Replacements in a helical minibinder modelled against a cupin domain-containing protein

The target is a cupin domain-containing protein from an unclassified Pseudomonas, and the binder is a minibinder of 63 residues.

Target sequence: MSNTIHFKRDEMVYSSYGGQPLNRAAICRLVGTDESQTMGAGIAYFDDISINWTVLYDELIVVLEGEFELVLGETTIAAKPGDVIWIPEKTPLAYSGKKAKVFYALYPVNWSN

Starting design: MSKEEMYRKMIQKAENVINMLEMMLVFGSAEMSEEEIAEVKKQLKEAQAMRKMYKQLLRAAKQ

Co-folded model of the target and the binder:
């Protein structure tokens, strides 16, 4: 049986991201290597912070709430709820925003192997 | 606290460790030897195994 999972909003538990307090940068990993052999997915939150990262996976981001920013060197993409951003693997970036909540999907889920 | 609450906290703690180790691989690996990278990946696998174990325990406790 495929393991269909209903992730209820009120049961989501966030963990600190980038060494920051939960109210500044947080992630709720929903689909990881425990659930999937292919794609991963989760919810991330950023508020008045900039988190440097280099994706080792392909990533799609959907902005759910707030004002999301993606910093790409000297360029900044500002995104609003409903906007979608495609990020290919090996992109150096920074995640930023004001009360920004985003859904992300990525491939492959085991990128850190 | 309940067993369910305890398992959720253990999962959260494992996720914090996993997040830190993943960041080390992305930003620190250029300055690490192959042996150091392998050790980080081993610790990552151990943290992931711990998370999986507590997810299984949580699922059992909810039944």
């Amino acid at each position: 049986m495929s393991n269909t999972i209903h992730f209820k909003r009120d049961e989501m538990v966030y963990s600190s991201y980038g060494g920051q307090p939960l109210n500044r940068a947080a992630i709720c990993r929903l689909v990881g290597t425990d659930e999937s052999q292919t794609m991963g997915a989760g919810i991330a939150y950023f508020d008045d912070i900039s988190i440097n990262w280099t994706v080792l996976y392909d990533e799609l981001i959907v902005v759910l709430e707030g004002e999301f920013e993606l910093v790409l060197g000297e360029t900044t993409i500002a995104a609003k709820p409903g906007d979608v951003i495609w990020i290919p693997e090996k992109t150096p970036l920074a995640y930023s925003g004001k009360k920004a909540k985003v859904f992300y999907a990525l491939y492959p889920v085991n990128w850190s192997n | 606290m309940s067993k369910e609450e305890m398992y959720r906290k253990m999962i959260q703690k494992a996720e914090n460790v996993i997040n830190m180790l993943e960041m080390m691989l992305v930003f620190g690996s250029a300055e690490m030897s192959e042996e150091e990278i392998a050790e980080v990946k081993k610790q990552l696998k151990e943290a992931q195994a711990m998370r999986k174990m507590y997810k299984q325990l949580l699922r059992a406790a909810k039944q």

Every verdict on binding below is a prediction that rests on a score computed from a modelled interface; the structures are modelled too, and nothing here is measured.

1. The first candidate carries V26H and Q48R, and the starting design serves as the working design. V26, on the binder's first helix, lies against target W53 and W111. Q48, on the second helix, makes only slight contact with target T33, D34 and S112. The candidate scores below the working design, which stays unchanged. In the model H26 keeps W53, exchanges W111 for L56 and hydrogen-bonds to the backbone of T54, while R48 hydrogen-bonds to S112 and N113. The new hydrogen bonds evidently do not compensate. One possible reason is that histidine is more polar than valine and suits the nonpolar surroundings of W53 and W111 less well.

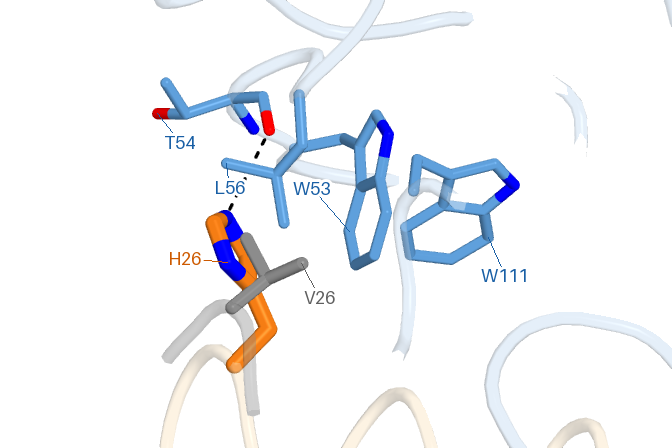
V26H, with the old side chain in gray, the new one in orange and target residues W53, T54, L56 and W111 in blue. In every panel, a dashed line is a polar contact in that particular model; the discussion ignores those that don't recur across predictions.

2. E22L and L44T come next, again on the starting design. E22, on the first helix, forms a salt bridge with target R29 and also rests against W111. L44, on the second helix, has a marginal contact with target S112. This candidate is expected to reduce affinity severely, and the working design is kept. The model no longer places the binder with confidence, so no new contacts can be read. Leucine has no charge to offer R29, which probably contributes, although the pair of replacements does not show how much L44T adds.

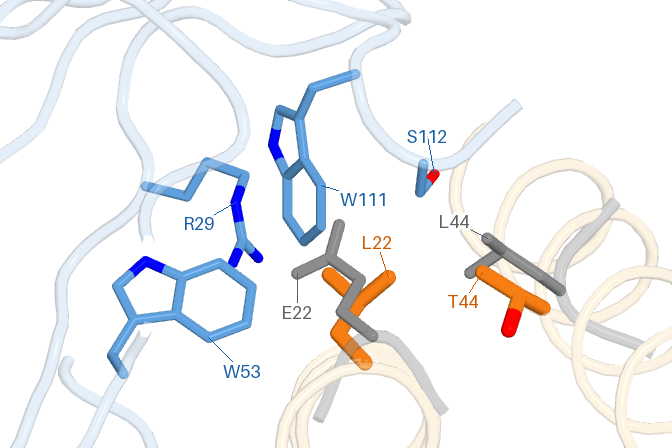
E22L and L44T, with target residues R29, W53, W111 and S112.

3. The third candidate combines N16Y and M20I, both on the first helix. N16 hydrogen-bonds to the backbone of target S16, and M20 has no lasting contact with the target. The candidate scores above the starting design and becomes the working design, so Y16 and I20 are carried forward. Y16 now lies against target S16 in place of the hydrogen bond, and I20 just reaches G19. Nearby, N19 gives up its hydrogen bonds to R29 and to the backbone of S16, and gains one to the backbone of G18 along with contact with Y17. Tyrosine's larger surface may help, but M20I could share the credit.

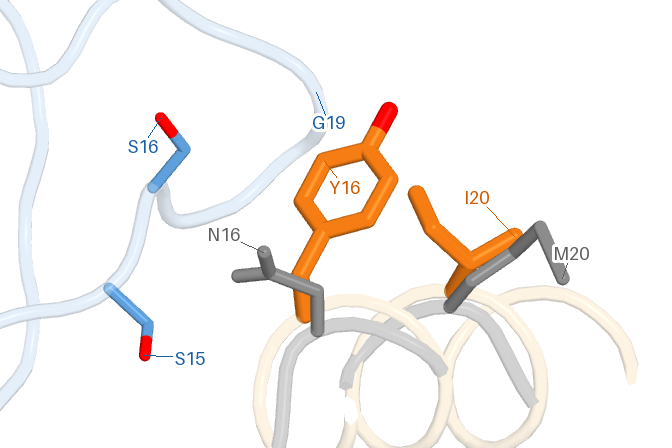
N16Y and M20I, with target residues S15, S16 and G19.

4. A14V and S29A are tried on the design that holds Y16 and I20. A14 is on the first helix and S29 is in the loop between the helices; neither touches the target. The score is level with that of the working design, so no change in affinity is expected and the replacements are not carried forward. V14 and A29 also stay clear of the target. The only listed difference is that M23 loses its contact with target Y17. Small changes of size and polarity away from the interface probably have little to act on.

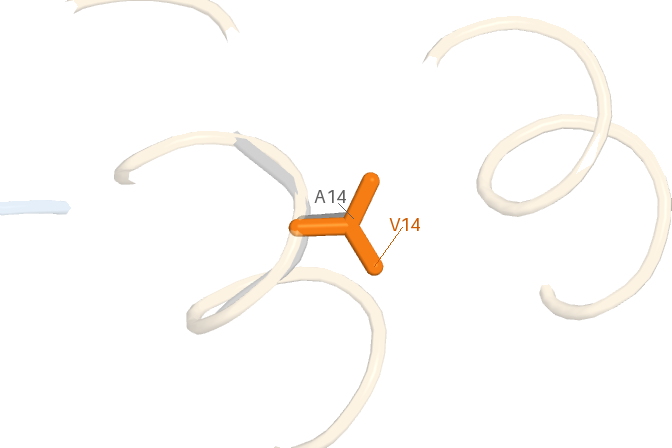
A14V, where no target residue is close enough to be drawn.

5. Here Y16F and E22I are made together on the first helix. In the working design Y16 lies against target S16, while E22 pairs with the positive charge of target R29 and touches W111. The candidate scores far below the working design, which remains in place. No trustworthy placement comes out of the model, so the new side chains cannot be assigned contacts. Isoleucine cannot form the salt bridge to R29, a likely part of the loss. What the missing tyrosine hydroxyl contributes is left open.

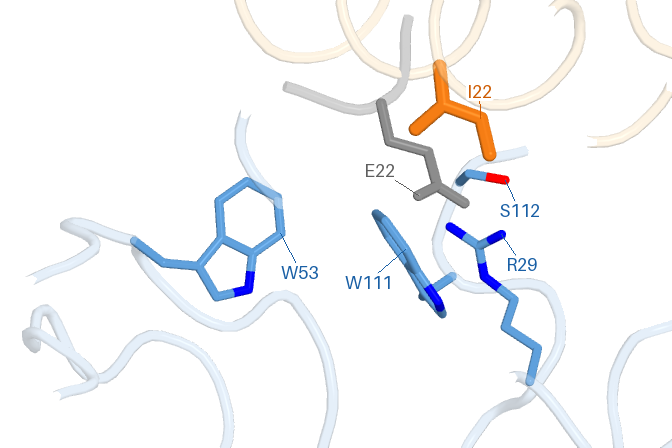
E22I, with target residues R29, W53, W111 and S112.

6. E22D and L25A are the next replacements, one helix turn apart on the first helix. E22 again supplies the salt bridge to target R29 and the contact with W111, and L25 grazes target S112. A large loss of affinity is expected, and the working design stands. The binder's position is once more too uncertain for contacts to be read. Aspartate keeps the negative charge but is shorter than glutamate, so it may not reach R29 as well. L25A also removes nonpolar bulk, and the two effects are not separated.

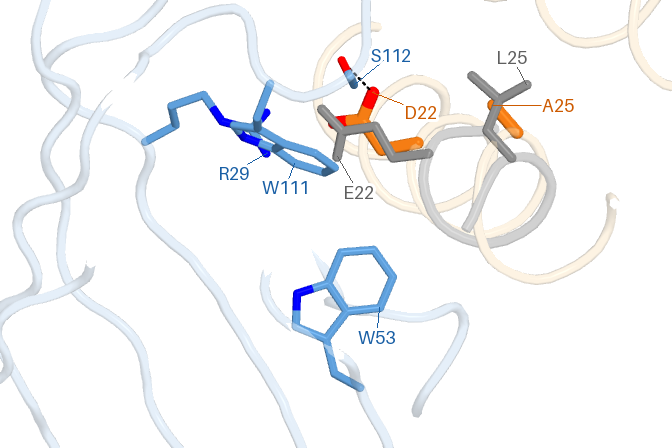
E22D and L25A, with target residues R29, W53, W111 and S112.

7. This candidate pairs E15Q on the first helix with K52E on the second. E15 lies along target R29 and forms a salt bridge with it; K52 sits against target D34. The score falls far below that of the working design, so neither replacement is kept. The model gives no reliable pose from which to describe Q15 or E52. Both replacements work against the charges on the target: glutamine is neutral where R29 is positive, and glutamate is negative beside the acidic D34. Either or both could account for the predicted loss.

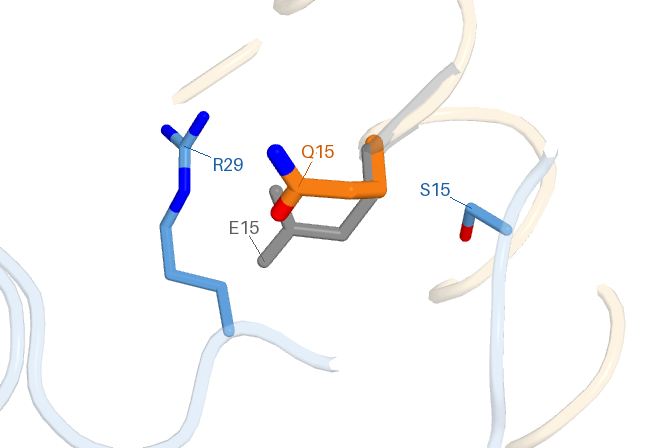
E15Q, with the variant laid onto the earlier design's pose and target residues S15 and R29.

8. E15L and V26I are both on the first helix. E15 holds its salt bridge with target R29, and V26 in the working design rests against target W53 and L56. The pair is expected to reduce affinity greatly, and the working design is retained. Again the modelled complex is too uncertain to yield contacts. The loss of negative charge opposite R29 is a plausible cause. V26I adds only a little nonpolar bulk, and its own effect cannot be told from this candidate.

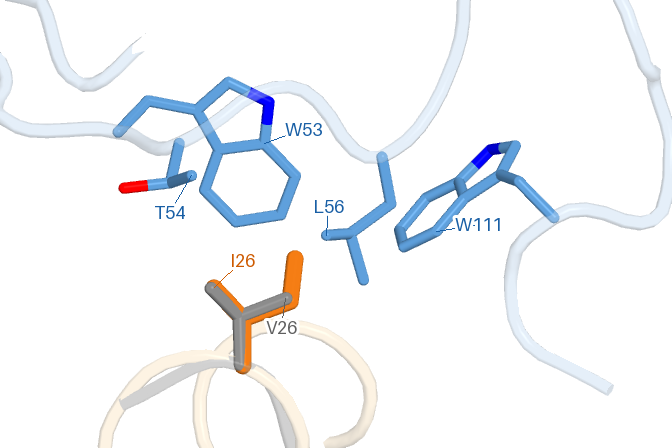
V26I, with the variant laid onto the earlier design's pose and target residues W53, T54, L56 and W111.

9. I18S falls on the first helix, where I18 makes a slight contact with target R29. K55A falls on the second helix, where K55 forms salt bridges with target D34 and E35. This candidate scores below the working design, which is not updated. Neither S18 nor A55 keeps a lasting contact. K41 gains a hydrogen bond to the backbone of target N113, and E15 gains contact with S15, but Y16 loses S16 and M23 loses Y17. Alanine cannot replace the positive charge facing D34 and E35, which probably matters more than the faint contact of I18.

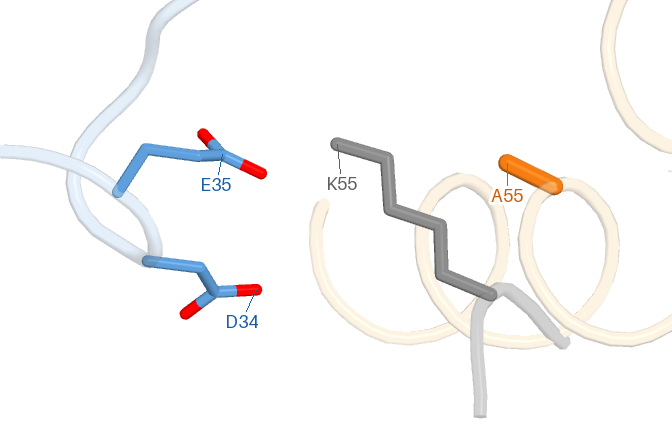
K55A, with target residues D34 and E35.

10. N19S and E22V are introduced together on the first helix. N19 touches target Y17 and hydrogen-bonds to the backbone of G18; E22 has its salt bridge with target R29 and its contact with W111. The candidate scores far below the working design and is set aside. With no dependable pose, the fate of S19 is unknown. Valine, being uncharged, cannot answer the positive charge of R29, and this is the likelier source of the loss. Serine is also shorter than asparagine, so a contribution from N19S remains possible.

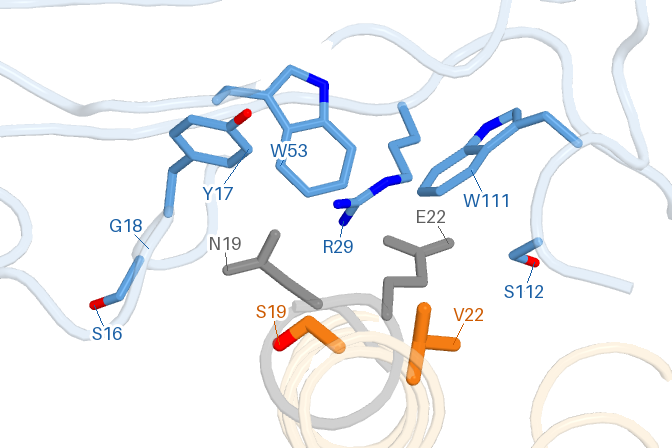
E22V and N19S, with target residues S16, Y17, G18, R29, W53, W111 and S112.

11. E15D and Y16N are neighbouring replacements on the first helix. E15 lies along target R29 and bonds to it through opposite charge, and Y16 rests on target S16. The candidate is expected to reduce affinity, though the model still gives a readable pose, and the working design is kept. D15 retains the salt bridge but loses the broader contact with R29. N16 hydrogen-bonds to the backbone of S16, and N19 hydrogen-bonds to S15, to R29 and to the backbone of S16. More hydrogen bonds thus accompany a lower score; the smaller contact surface of both new side chains may be the reason.

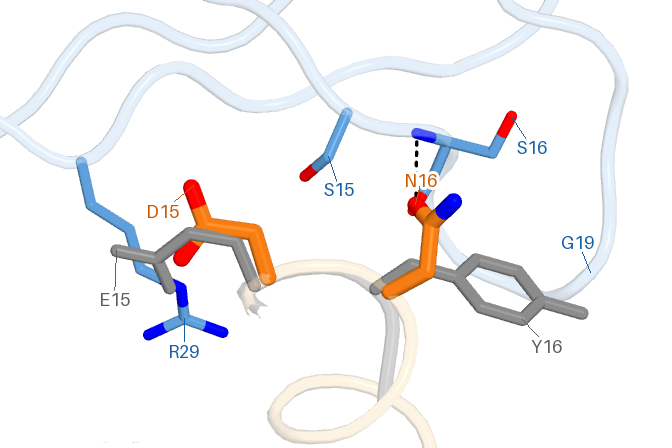
E15D and Y16N, with target residues S15, S16, G19 and R29.

12. M23Q and F27N lie one turn apart on the first helix. M23 touches target Y17, G18 and W53, and F27 lies against N52 and W53. The candidate scores above the working design and replaces it, so Q23 and N27 join Y16 and I20. Q23 keeps G18 and W53, while N27 hydrogen-bonds to the backbone of N52. N19 gains hydrogen bonds to R29 and to the backbone of S16, though some contacts with V13, S15 and Y17 disappear. Asparagine's polar amide can make a hydrogen bond that phenylalanine's side chain cannot, which may help; the share due to M23Q is not isolated.

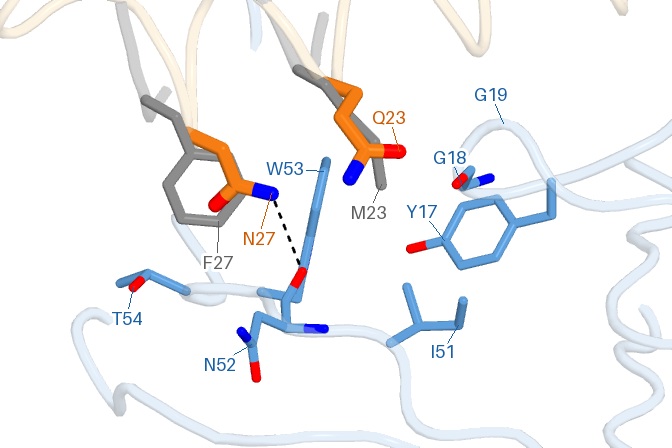
M23Q and F27N, with target residues Y17, G18, G19, I51, N52, W53 and T54.

13. V17T, on the first helix, and E34K, on the second, are applied to the design with Q23 and N27. Neither V17 nor E34 has a steady contact with the target. The candidate scores about the same as the working design, which therefore stays. T17 and K34 make no lasting contact either. Even the reversal of charge at position 34 leaves the prediction unmoved, probably because no target residue is near enough to respond to it.

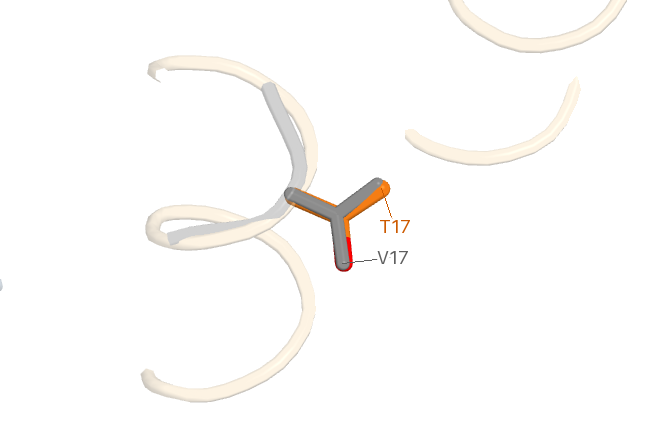
V17T, where no target residue is close enough to be drawn.

14. Q23V and R51E touch both helices. Q23 sits against target G18 and W53. R51, on the second helix, hydrogen-bonds to target T33 and forms a salt bridge with D34, although it also lies near the like-charged R29. Affinity is expected to fall sharply, and the working design remains. V23 keeps W53 but loses G18, and E51 now faces D34 with the same charge. N19 also gives up its hydrogen bonds to R29 and to the backbone of S16. Repulsion between E51 and D34 is the most likely reason, with some doubt left over Q23V.

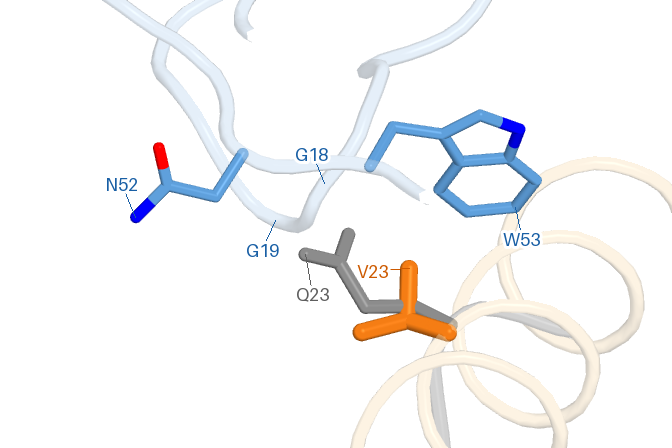
Q23V, with target residues G18, G19, N52 and W53.

15. Y16K and Q23F are both on the first helix. Y16 lies against target S16, and Q23 against G18 and W53. The score is roughly equal to that of the working design, so the pair is not adopted. K16 only brushes S15, whereas F23 keeps G18 and W53 and adds I51. N19 gains contact with I27, and Q12 loses its hydrogen bonds to Y14 and S15. Phenylalanine's added nonpolar contact may offset what is lost elsewhere, but the two replacements could also each be nearly neutral.

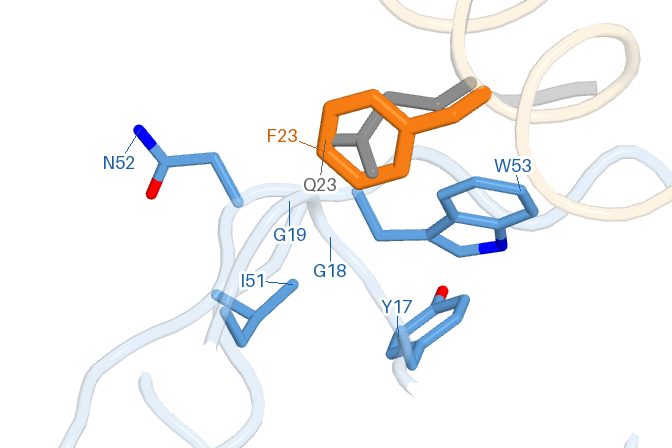
Q23F, with target residues Y17, G18, G19, I51, N52 and W53.

16. R51L and K55N both fall on the second helix. R51 hydrogen-bonds to target T33 and pairs with D34, and K55 forms salt bridges with D34 and E35. The candidate scores far below the working design, which is left as it is. The model cannot settle where the binder sits, so no contacts of L51 or N55 can be given. Two positive charges facing an acidic stretch of the target are lost at once, and this probably explains the result.

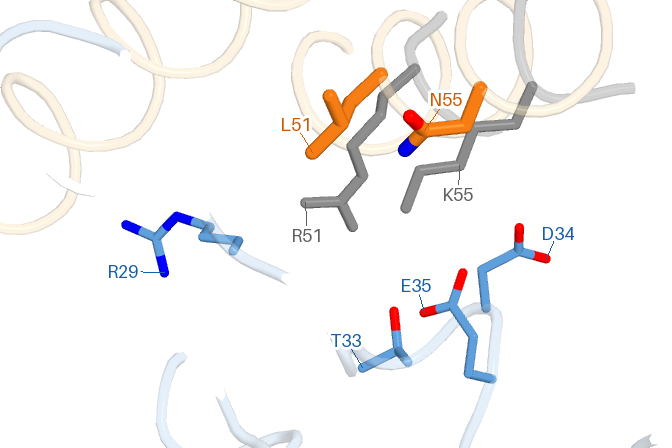
R51L and K55N, with target residues R29, T33, D34 and E35.

17. V26F is on the first helix and K62E near the end of the second. V26 touches target W53, T54, L56 and W111, and K62 is in slight contact with target E11. The candidate scores below the working design and is not carried forward. F26 keeps W53, L56 and W111, gains S112 and loses T54; N27 gains contact with W53, and E62 has no steady contact. The contacts at position 26 do not explain the drop. K62E, which puts a negative charge in the region of the acidic E11, may contribute.

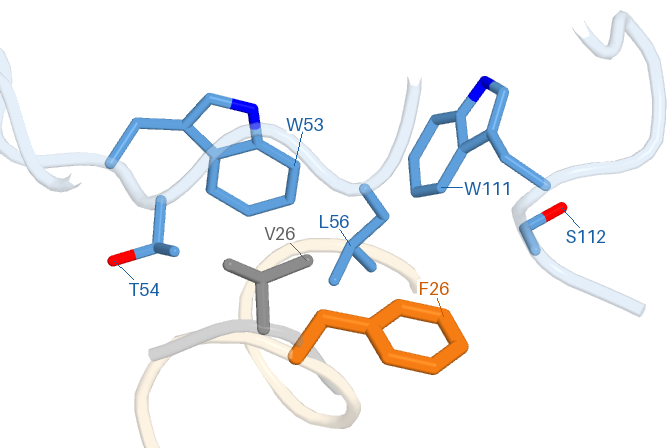
V26F, with target residues W53, T54, L56, W111 and S112.

The best design overall is the one reached with M23Q and F27N. It differs from the starting design by N16Y, M20I, M23Q and F27N, and its predicted score is far above the starting design's.

Final design: MSKEEMYRKMIQKAEYVINILEQMLVNGSAEMSEEEIAEVKKQLKEAQAMRKMYKQLLRAAKQ

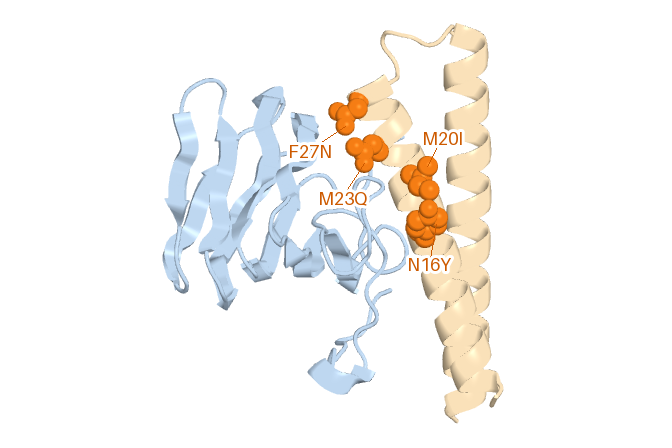
The whole final complex, with the target in pale blue, the binder in pale orange and the side chains that differ from the start as orange spheres.

What this target wants from a binder, as far as the predictions go, is a pattern of charge matched to its own. Target R29 favors glutamate at binder positions 15 and 22. Every replacement tried at either position scores lower, including the shorter aspartate, though always beside a second replacement. Target D34 and E35 favor positive side chains on the second helix: R51 and K55, and probably K52, whose only test is shared with E15Q. Neutral or acidic residues there are best avoided.

Near W53, L56 and W111, the predictions favor valine at position 26. Histidine, isoleucine and phenylalanine all come in lower scoring candidates, but none is tested alone. Position 27 appears to suit asparagine, which reaches the backbone of N52, better than phenylalanine. Position 23 is more tolerant, since glutamine and phenylalanine appear in candidates that score alike.

At position 16, tyrosine is favored over asparagine, while lysine appears in a candidate of equal score. N19 offers hydrogen bonds to R29 and to the backbone of S16, and is worth keeping, though its one replacement is confounded with E22V. Positions 14, 17, 29 and 34 lie away from the target, and the changes tried there make no predicted difference.